The starting design is a 124-residue nanobody that rests mainly through its CDR3 loop on a Peptidase_C39 like family protein from Propionispira, or possibly a single domain of it.

Target: MITKSILNPDSLLVIDESSKMSYYGCDQDWYKTQWQRASGCGPSVACNIMFYLTNTDQDKMPKENWLKRMEESWRYVTPTVRGISSSKLFCKLMADYIDAKGLAFDFSRFEVAAVPSSRPPIKQLIHFIEDALVQDMPVAFLNLSNGKVENLDSWHWVTVVAISYEEKGSAAFVKVFDSGEVKKIDLLLWYKSTILGGGFVSLAHKEKAQVAV

Starting design: QVQLQESGGGLVQAGGSLRLSCAASGRTSSIQAMGWFRQAPGKEREFVAAVRLSDGSTYYADSVKGRFTISRDNAKNTVFLQMNSLKPEDTAVYYCAGLDISLLSPQESAYDYWGKGTQVTVSS

The predicted pose of the binder on its target:
């Protein structure tokens, strides 16, 4: 197994001093309204990513700071009645959010078609995720159908922070932050068994012109 | 693969001390953090302590802060839990756990590898 991860996953630790509980990333159930809680997985992932990009030198933050950022993320990455229903929509809204914060990033997407025969080999998805993680960038993951993966909710956004895989693509797992929890997701099983597919979004620093040395 | 083996459990009187050890074997270079969990009869497994193997950073459950110390010996692929000022409520099966990313997590779902456990019994 080869493992790659973001450098500082602990920077996404959320401290709830009142309950003495700790969470990884925000939880959409913390939103004030029932609609926000029902539809808030997209803006929650946007919140995790924005927090990671802007607070990487901080060890941990109180829940109150996270709640403020969640409301900010909602304002930019606002769900429709169908939620944030595509990686393209997430990219559009997240780009507005990134610009509003005075940041500059390029966006990349990896789409997973509903028809299995239209999906490229799993190695291409593994490389997409690995490339983001080795550049210290979490990956937004939209899952429209969990297939046979029991610990992943359908129609749901999660934040990918690590990947573990065999070189031949015979096994692949991702660690995700989902609803304040760390989960290990069987990526290959999802890729083979999802009936609606989904998508992955990564951000990259805008590159300077590249010159071979 | 990775295998974890706990040792050092036993019976001790309240106020006493024990030192648990967890030896890792197999592909130990994949382990980036290690921790201890415990499960008392009829209760859910709960977090005790974790250590990052690269720099020795630690994280403790509130119920054990100041009484328990987690440490590592990377040369021996071993993690220790020094338990002082033991109380009857510390009675449990103690499990060693390992994690293949550099994350100090109190959540058992984060961990990739588990030992079989060692019994600690604290008598009054």
């Amino acid at each position: 197994m080869i493992t790659k991860s973001i450098l500082n996953p602990d920077s996404l630790l959320v401290i709830d001093e009142s309950s003495k509980m700790s969470y990884y990333g925000c939880d959409q159930d913390w939103y004030k309204t029932q609609w926000q809680r029902a539809s808030g997985c997209g803006p929650s992932v946007a919140c995790n990513i924005m927090f990671y990009l802007t607070n990487t030198d901080q060890d941990k933050m109180p829940k109150e700071n996270w709640l403020k950022r969640m409301e900010e993320s909602w304002r930019y990455v606002t769900p429709t009645v169908r939620g944030i229903s595509s990686s393209k929509l997430f990219c559009k809204l997240m780009a507005d959010y990134i610009d509003a914060k005075g940041l500059a990033f390029d966006f990349s997407r990896f789409e997973v078609a509903a028809v299995p025969s239209s999906r490229p080999p799993i190695k291409q998805l593994i490389h997409f995720i690995e490339d983001a993680l080795v550049q210290d960038m979490p990956v937004a993951f939209l899952n429209l159908s969990n297939g046979k993966v029991e610990n992943l909710d359908s129609w749901h956004w999660v934040t990918v922070v690590a990947i573990s895989y065999e070189e031949k693509g015979s096994a692949a797992f991702v660690k995700v932050f989902d609803s304040g929890e760390v989960k290990k997701i069987d990526l290959l099983l999802w890729y083979k068994s999802t009936i609606l597919g989904g998508g992955f979004v990564s951000l990259a620093h805008k590159e300077k012109a590249q010159v071979a040395v | 693969q990775v295998q974890l083996q706990e040792s050092g459990g036993g019976l001790v009187q309240a106020g006493g001390s024990l030192r648990l050890s967890c030896a890792a074997s197999g592909r130990t270079s994949s382990i980036q953090a290690m921790g201890w969990f415990r499960q008392a009869p009829g209760k859910e497994r709960e977090f005790v302590a974790a250590v990052r193997l690269s720099d020795g950073s630690t994280y403790y459950a509130d119920s054990v802060k100041g009484r328990f110390t987690i440490s590592r010996d990377n040369a021996k692929n071993t993690v220790f839990l020094q338990m002082n000022s033991l109380k009857p409520e510390d009675t449990a099966v103690y499990y060693c756990a390992g994690l293949d990313i550099s994350l100090l997590s109190p959540q058992e779902s984060a961990y990739d590898y588990w030992g079989k456990g060692t019994q600690v019994t604290v008598s009054s």

Numbering is sequential along each chain, without an antibody scheme. Structures and binding effects alike are computed, not measured.

CDR3 spans several target strands and a helix bearing Pro9 and Asp10. The binder's Ile101 and Leu103 supply nonpolar contacts, Asp100 and Asp112 pair with target lysines, and Gln107 and Ser109 hydrogen-bond to the target's backbone around Val182. From CDR2, Arg52 forms a salt bridge with the target's Asp10, and Tyr59 hydrogen-bonds to its Ser22. Each mutant is built from the running best, initially this design, and its mutations are kept only if it takes over that role.

The first mutant has aspartate in place of Ser102, histidine in place of Leu104 and asparagine in place of Asp112. It is predicted to bind much more weakly, and no reliable pose emerges. Asparagine cannot reproduce Asp112's salt bridges to the target's Lys175 and Lys184, while the new aspartate may be repelled by the target's Asp10.

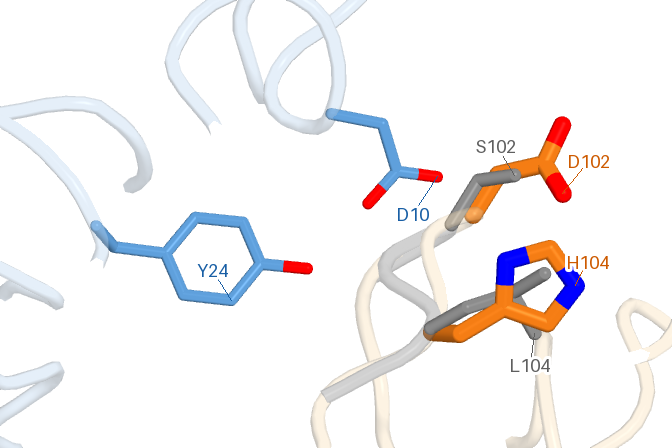
Histidine in place of Leu104 and aspartate in place of Ser102, overlaid on the earlier pose near the target's Asp10 and Tyr24, with old side chains gray, new ones orange and target residues blue. In every panel, a dashed line is a polar contact in that particular model; the description keeps to bonds found in a majority of the models.

With leucine in place of Asp100 and isoleucine in place of Ser109, predicted binding is far weaker. Asp100 engaged the target's Ser164 and Lys175, and Ser109 the backbone of its Val182. Hydrocarbon side chains can form none of these polar bonds, which may explain why the mutant finds no settled position.

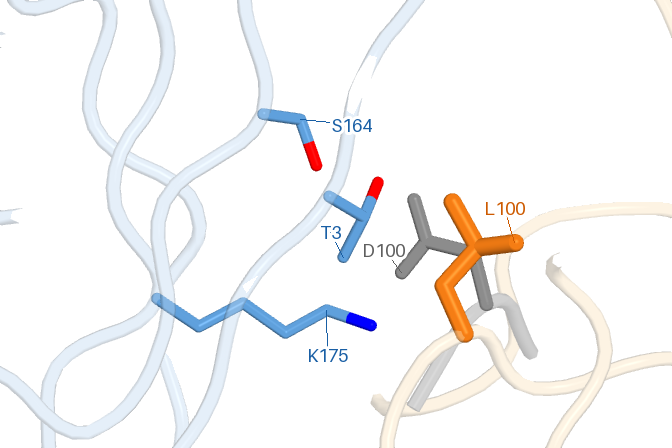
Leucine in place of Asp100, with the target's Thr3, Ser164 and Lys175.

Phenylalanine in place of Leu103, together with isoleucine in place of Ala110, is predicted to weaken binding. Leu103 lay against the target's Pro9, Asp10, Tyr24 and Val182; the ring trades Asp10 and Tyr24 for Val161 and Phe177. Isoleucine reaches the target's Lys183 but loses the backbone bond to Lys175. Although the binder's Asp100 gains a hydrogen bond, its Tyr59, Leu104 and Ser105 all lose contacts, suggesting that the added bulk displaces the loop.

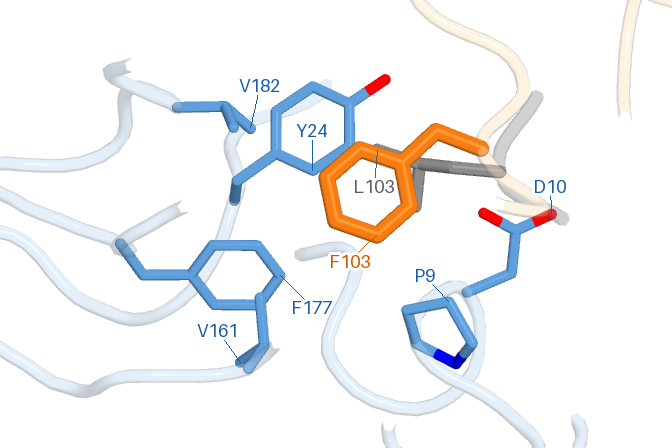
Phenylalanine in place of Leu103, among the target's Pro9, Tyr24, Val161, Phe177 and Val182.

A mutant with leucine in place of Ile101, asparagine in place of Ser105 and isoleucine in place of Asp112 is expected to bind far more weakly. Its placement is uncertain. Leucine branches differently from Ile101, which fitted against the target's Ser5, Ala162 and Lys175, and asparagine enlarges a residue touching the target's Tyr24. The charge at binder position 112 also disappears again.

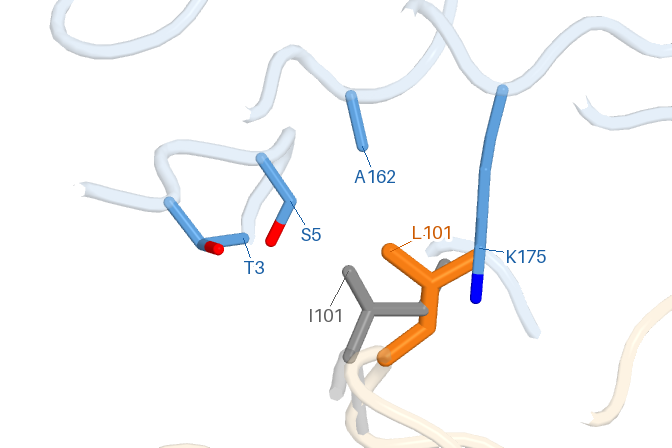
Leucine in place of Ile101, overlaid on the earlier pose beside the target's Ser5, Ala162 and Lys175.

Next come glutamate in place of Ala33, aspartate in place of Leu99 and phenylalanine in place of Ile101. Predicted binding falls sharply, leaving no dependable pose. Ala33, in CDR1, had no lasting target contact, and Leu99 only grazed the target's Lys175. The ring may crowd the strands beneath it, or the new charges may disturb the binder's own loops.

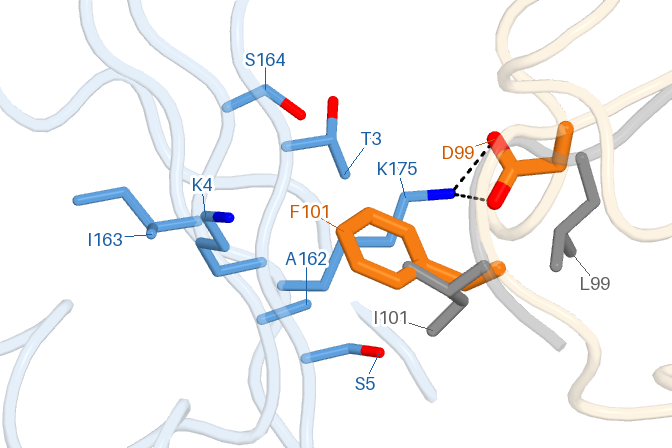
Phenylalanine in place of Ile101 and aspartate in place of Leu99, near the target's Ser5, Ala162 and Lys175.

Tyrosine in place of Ile101, glutamine in place of Pro106 and arginine in place of Gln107 give much weaker predicted binding. The model cannot place this mutant with confidence. Besides putting another ring at binder position 101, it removes a proline that may stiffen CDR3 and the amide that bonded to the target's backbone at Gly180 and Val182.

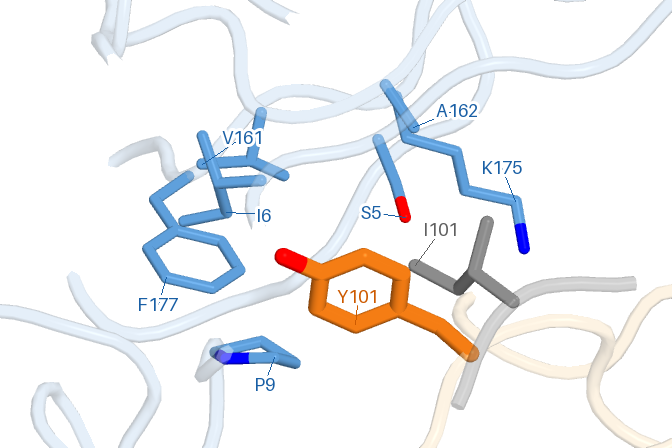
Tyrosine in place of Ile101, with the target's Ser5, Pro9, Ala162, Lys175 and Phe177.

The mutant carrying valine in place of Leu103 and glycine in place of Asp112 is predicted to bind far more weakly. No clear binding mode remains. Valine may be too short to span the target's Pro9, Tyr24 and Val182, and glycine offers its lysines no side chain at all.

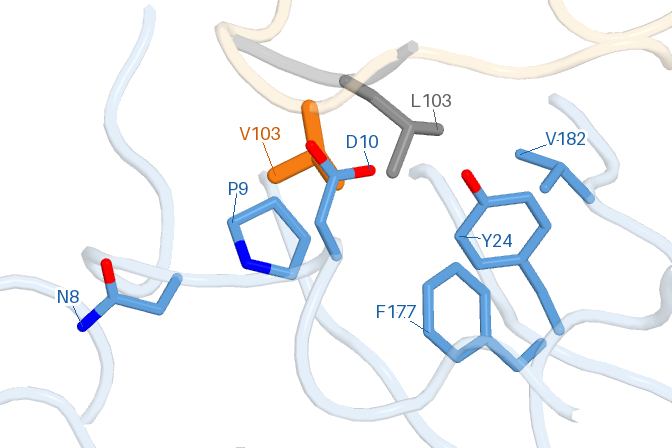
Valine in place of Leu103, overlaid on the earlier pose near the target's Pro9, Tyr24 and Val182.

With valine in place of Ile101 and isoleucine in place of Leu104, binding is predicted to weaken, and the pose becomes uncertain. Leu104 bonded to the target's Asp10 and Tyr24 through its backbone. Isoleucine branches closer to that backbone and could shift it, though the effect cannot be separated from that of the valine.

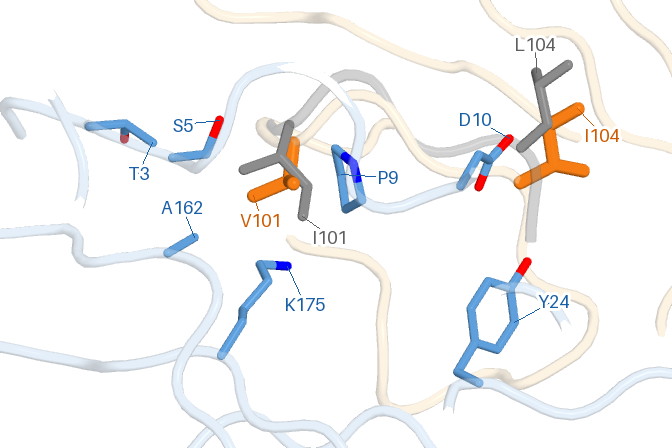
Valine in place of Ile101 and isoleucine in place of Leu104, with the target's Ser5, Asp10, Tyr24 and Ala162.

Aspartate in place of Ser102, asparagine in place of Ser105 and arginine in place of Ser109 bring a large loss of predicted binding. There is no trustworthy pose to inspect. Exchanging Ser109's small hydroxyl for a long cation may break its bond to the target's Val182 backbone and put positive charge near the target's Lys183 and Lys184.

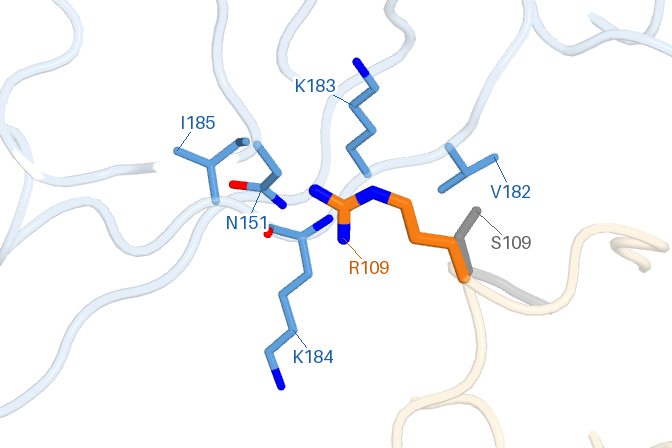
Arginine in place of Ser109, overlaid on the earlier pose beside the target's Val182, Lys183 and Lys184.

Another mutant combines glutamate in place of Asp100, phenylalanine in place of Leu103 and leucine in place of Asp112. It is expected to bind much more weakly and has no well-defined pose. Glutamate keeps the charge that faced the target's Lys175 but lengthens its reach, while the other mutations repeat a bulky ring and the removal of Asp112's salt bridges.

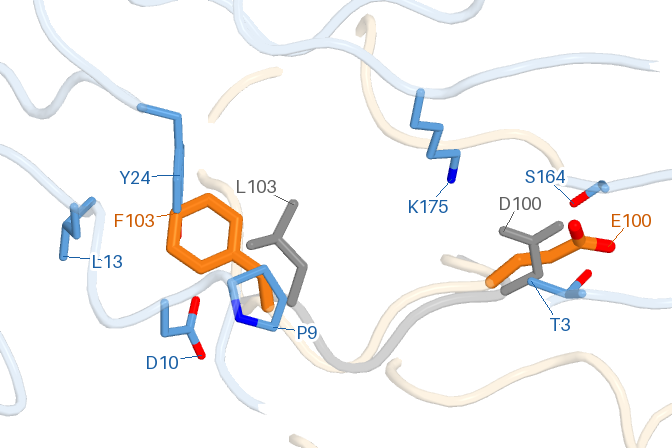
Phenylalanine in place of Leu103 and glutamate in place of Asp100, overlaid on the earlier pose near the target's Pro9, Tyr24, Ser164 and Lys175.

With arginine in place of Ser102 and methionine in place of Leu103, the nanobody is predicted to bind much more tightly, and this mutant becomes the running best. Serine only brushed the target's Pro9 and Asp10, whereas arginine hydrogen-bonds to the backbone of its Leu7. Methionine keeps the contacts with the target's Pro9, Tyr24 and Val182, and its flexible, unbranched chain may fit them more comfortably. The gain comes even though Asp100 loses its salt bridge and Leu104 its bond to the target's Tyr24.

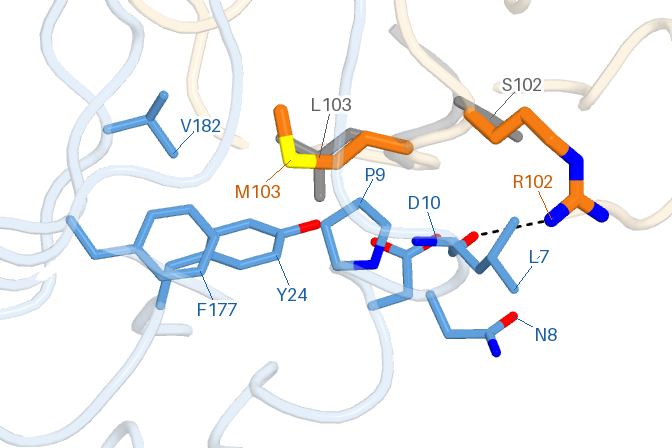
Methionine in place of Leu103 and arginine in place of Ser102, with the target's Leu7, Pro9, Tyr24 and Val182.

On this background, valine in place of Arg102 and phenylalanine in place of Gln107 weaken predicted binding. Valine gives up the bond to the target's Leu7. Phenylalanine lies against the target's Tyr23 and Tyr24 but cannot hydrogen-bond to Gly180 and Val182, and the binder's Ser105 loses its contact with Tyr24. Aromatic packing seems a poor substitute for the glutamine's bonds.

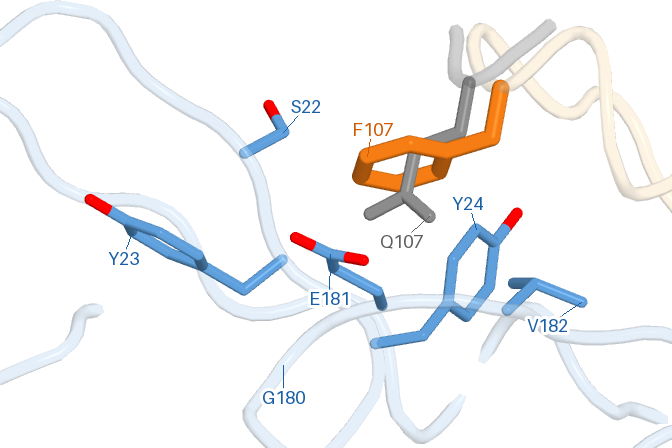
Phenylalanine in place of Gln107, with the target's Tyr23, Tyr24, Gly180 and Val182.

Aspartate in place of Ser105 and glutamate in place of Asp112 yield a mutant predicted to bind far more weakly. Its position on the target is unresolved. A charge may be unwelcome against the target's Tyr24, where serine sat, or glutamate may be too long to pair with Lys175 and Lys184 as aspartate did.

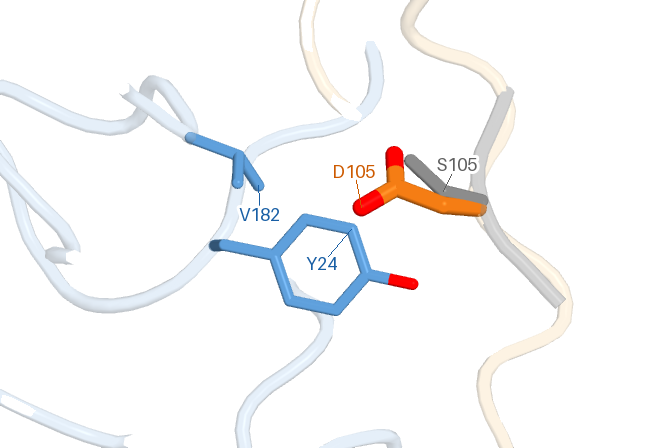
Aspartate in place of Ser105, overlaid on the earlier pose near the target's Tyr24 and Val182.

Predicted binding drops steeply with lysine in place of Leu104, arginine in place of Ser105 and tyrosine in place of Gln107. No convincing pose is found. Two long cations now occupy the stretch that met the target's Asp10 and Tyr24, and a ring again replaces the backbone-binding amide; any of these could be responsible.

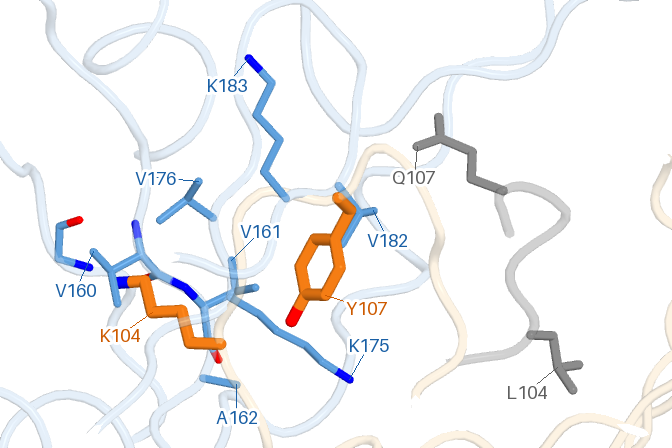
Lysine in place of Leu104 and tyrosine in place of Gln107, overlaid on the earlier pose with the target's Val161, Lys175 and Val182.

Glutamate in place of Leu99, paired with threonine in place of Ile101, is predicted to bind more weakly. Yet glutamate forms a salt bridge with the target's Lys175, threonine hydrogen-bonds to it while still touching Ser5 and Ala162, and the binder's Asp100 regains its own bridge. The contacts do not explain the loss, though the cost of stripping water from polar groups might.

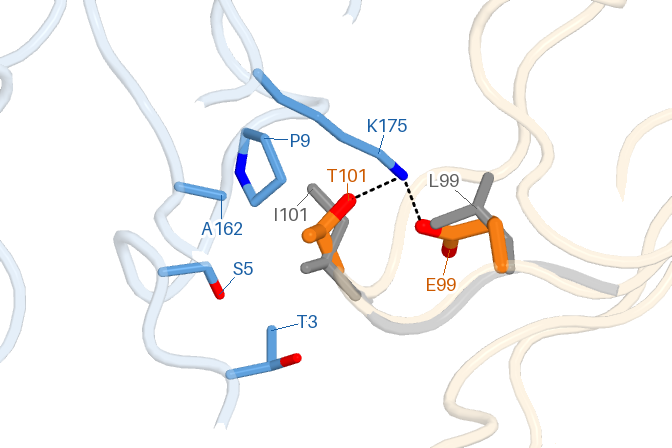
Threonine in place of Ile101 and glutamate in place of Leu99, with the target's Ser5, Ala162 and Lys175.

Serine in place of Arg27, methionine in place of Tyr59 and threonine in place of Ser105 lead to weaker predicted binding. Threonine still meets the target's Tyr24, but Arg27's faint contact with its Met1 and Tyr59's packing on its Leu13 both vanish. The binder's Arg102 switches from the target's Leu7 to Asn8. Losing support from outside CDR3 is a plausible cause.

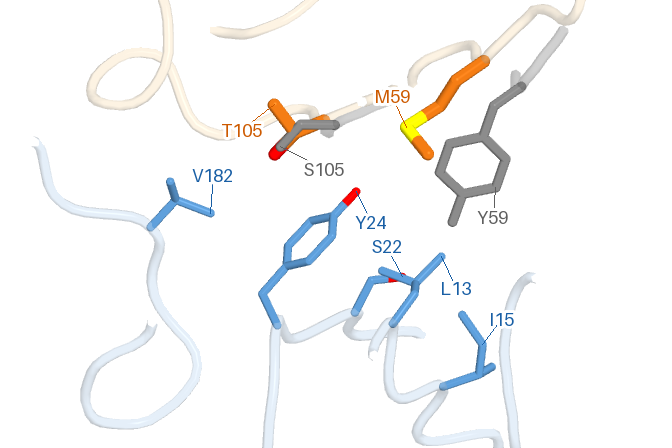
Threonine in place of Ser105 and methionine in place of Tyr59, near the target's Leu13, Ser22 and Tyr24.

A mutant with tryptophan in place of Leu53, valine in place of Ile101 and serine in place of Arg102 is predicted to bind more tightly and becomes the running best. Neither residue at CDR2 position 53 holds a steady target contact. Valine touches the target's Ser5 but no longer Ala162, and serine surrenders the bond to Leu7. These contacts leave the gain unexplained, but they show that the arginine is dispensable here.

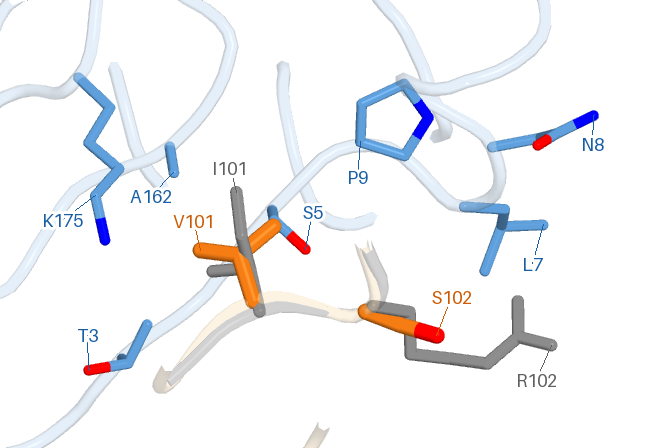
Valine in place of Ile101 and serine in place of Arg102, with the target's Ser5, Leu7, Pro9 and Ala162.

This last mutant is the best overall, with a confidently modelled interface and much tighter predicted binding than the start. It retains tryptophan in place of Leu53, valine in place of Ile101 and methionine in place of Leu103.

Final design: QVQLQESGGGLVQAGGSLRLSCAASGRTSSIQAMGWFRQAPGKEREFVAAVRWSDGSTYYADSVKGRFTISRDNAKNTVFLQMNSLKPEDTAVYYCAGLDVSMLSPQESAYDYWGKGTQVTVSS

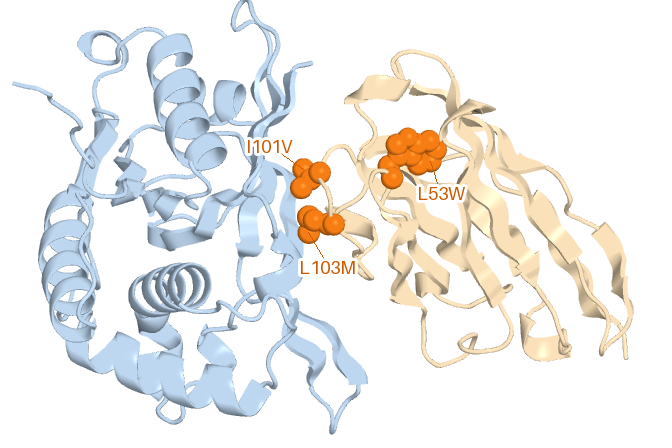
The whole final complex, with the target pale blue, the binder pale orange and side chains that differ from the start as orange spheres.

The predictions favor a binder that covers the target's Pro9, Tyr24 and Phe177 with a flexible nonpolar side chain, methionine at position 103, and meets its Ser5 with a compact branched one, valine or isoleucine at 101. Around these, they favor keeping Gln107 and Ser109 for the target's backbone near Val182, Asp112 for its Lys175 and Lys184, Arg52 and the Leu104 backbone for its Asp10, and a small Ser105 against its Tyr24. Every mutant that replaces Asp112, even with glutamate, is predicted to bind far more weakly. The predictions also disfavor aromatic rings at binder positions 101, 103 and 107, added acidic residues at 99, 102 and 105, and long cations at 104, 105, 107 and 109. Since mutations always come in groups, these preferences remain inferences, pointing toward a close-fitting CDR3 that preserves its backbone hydrogen bonds.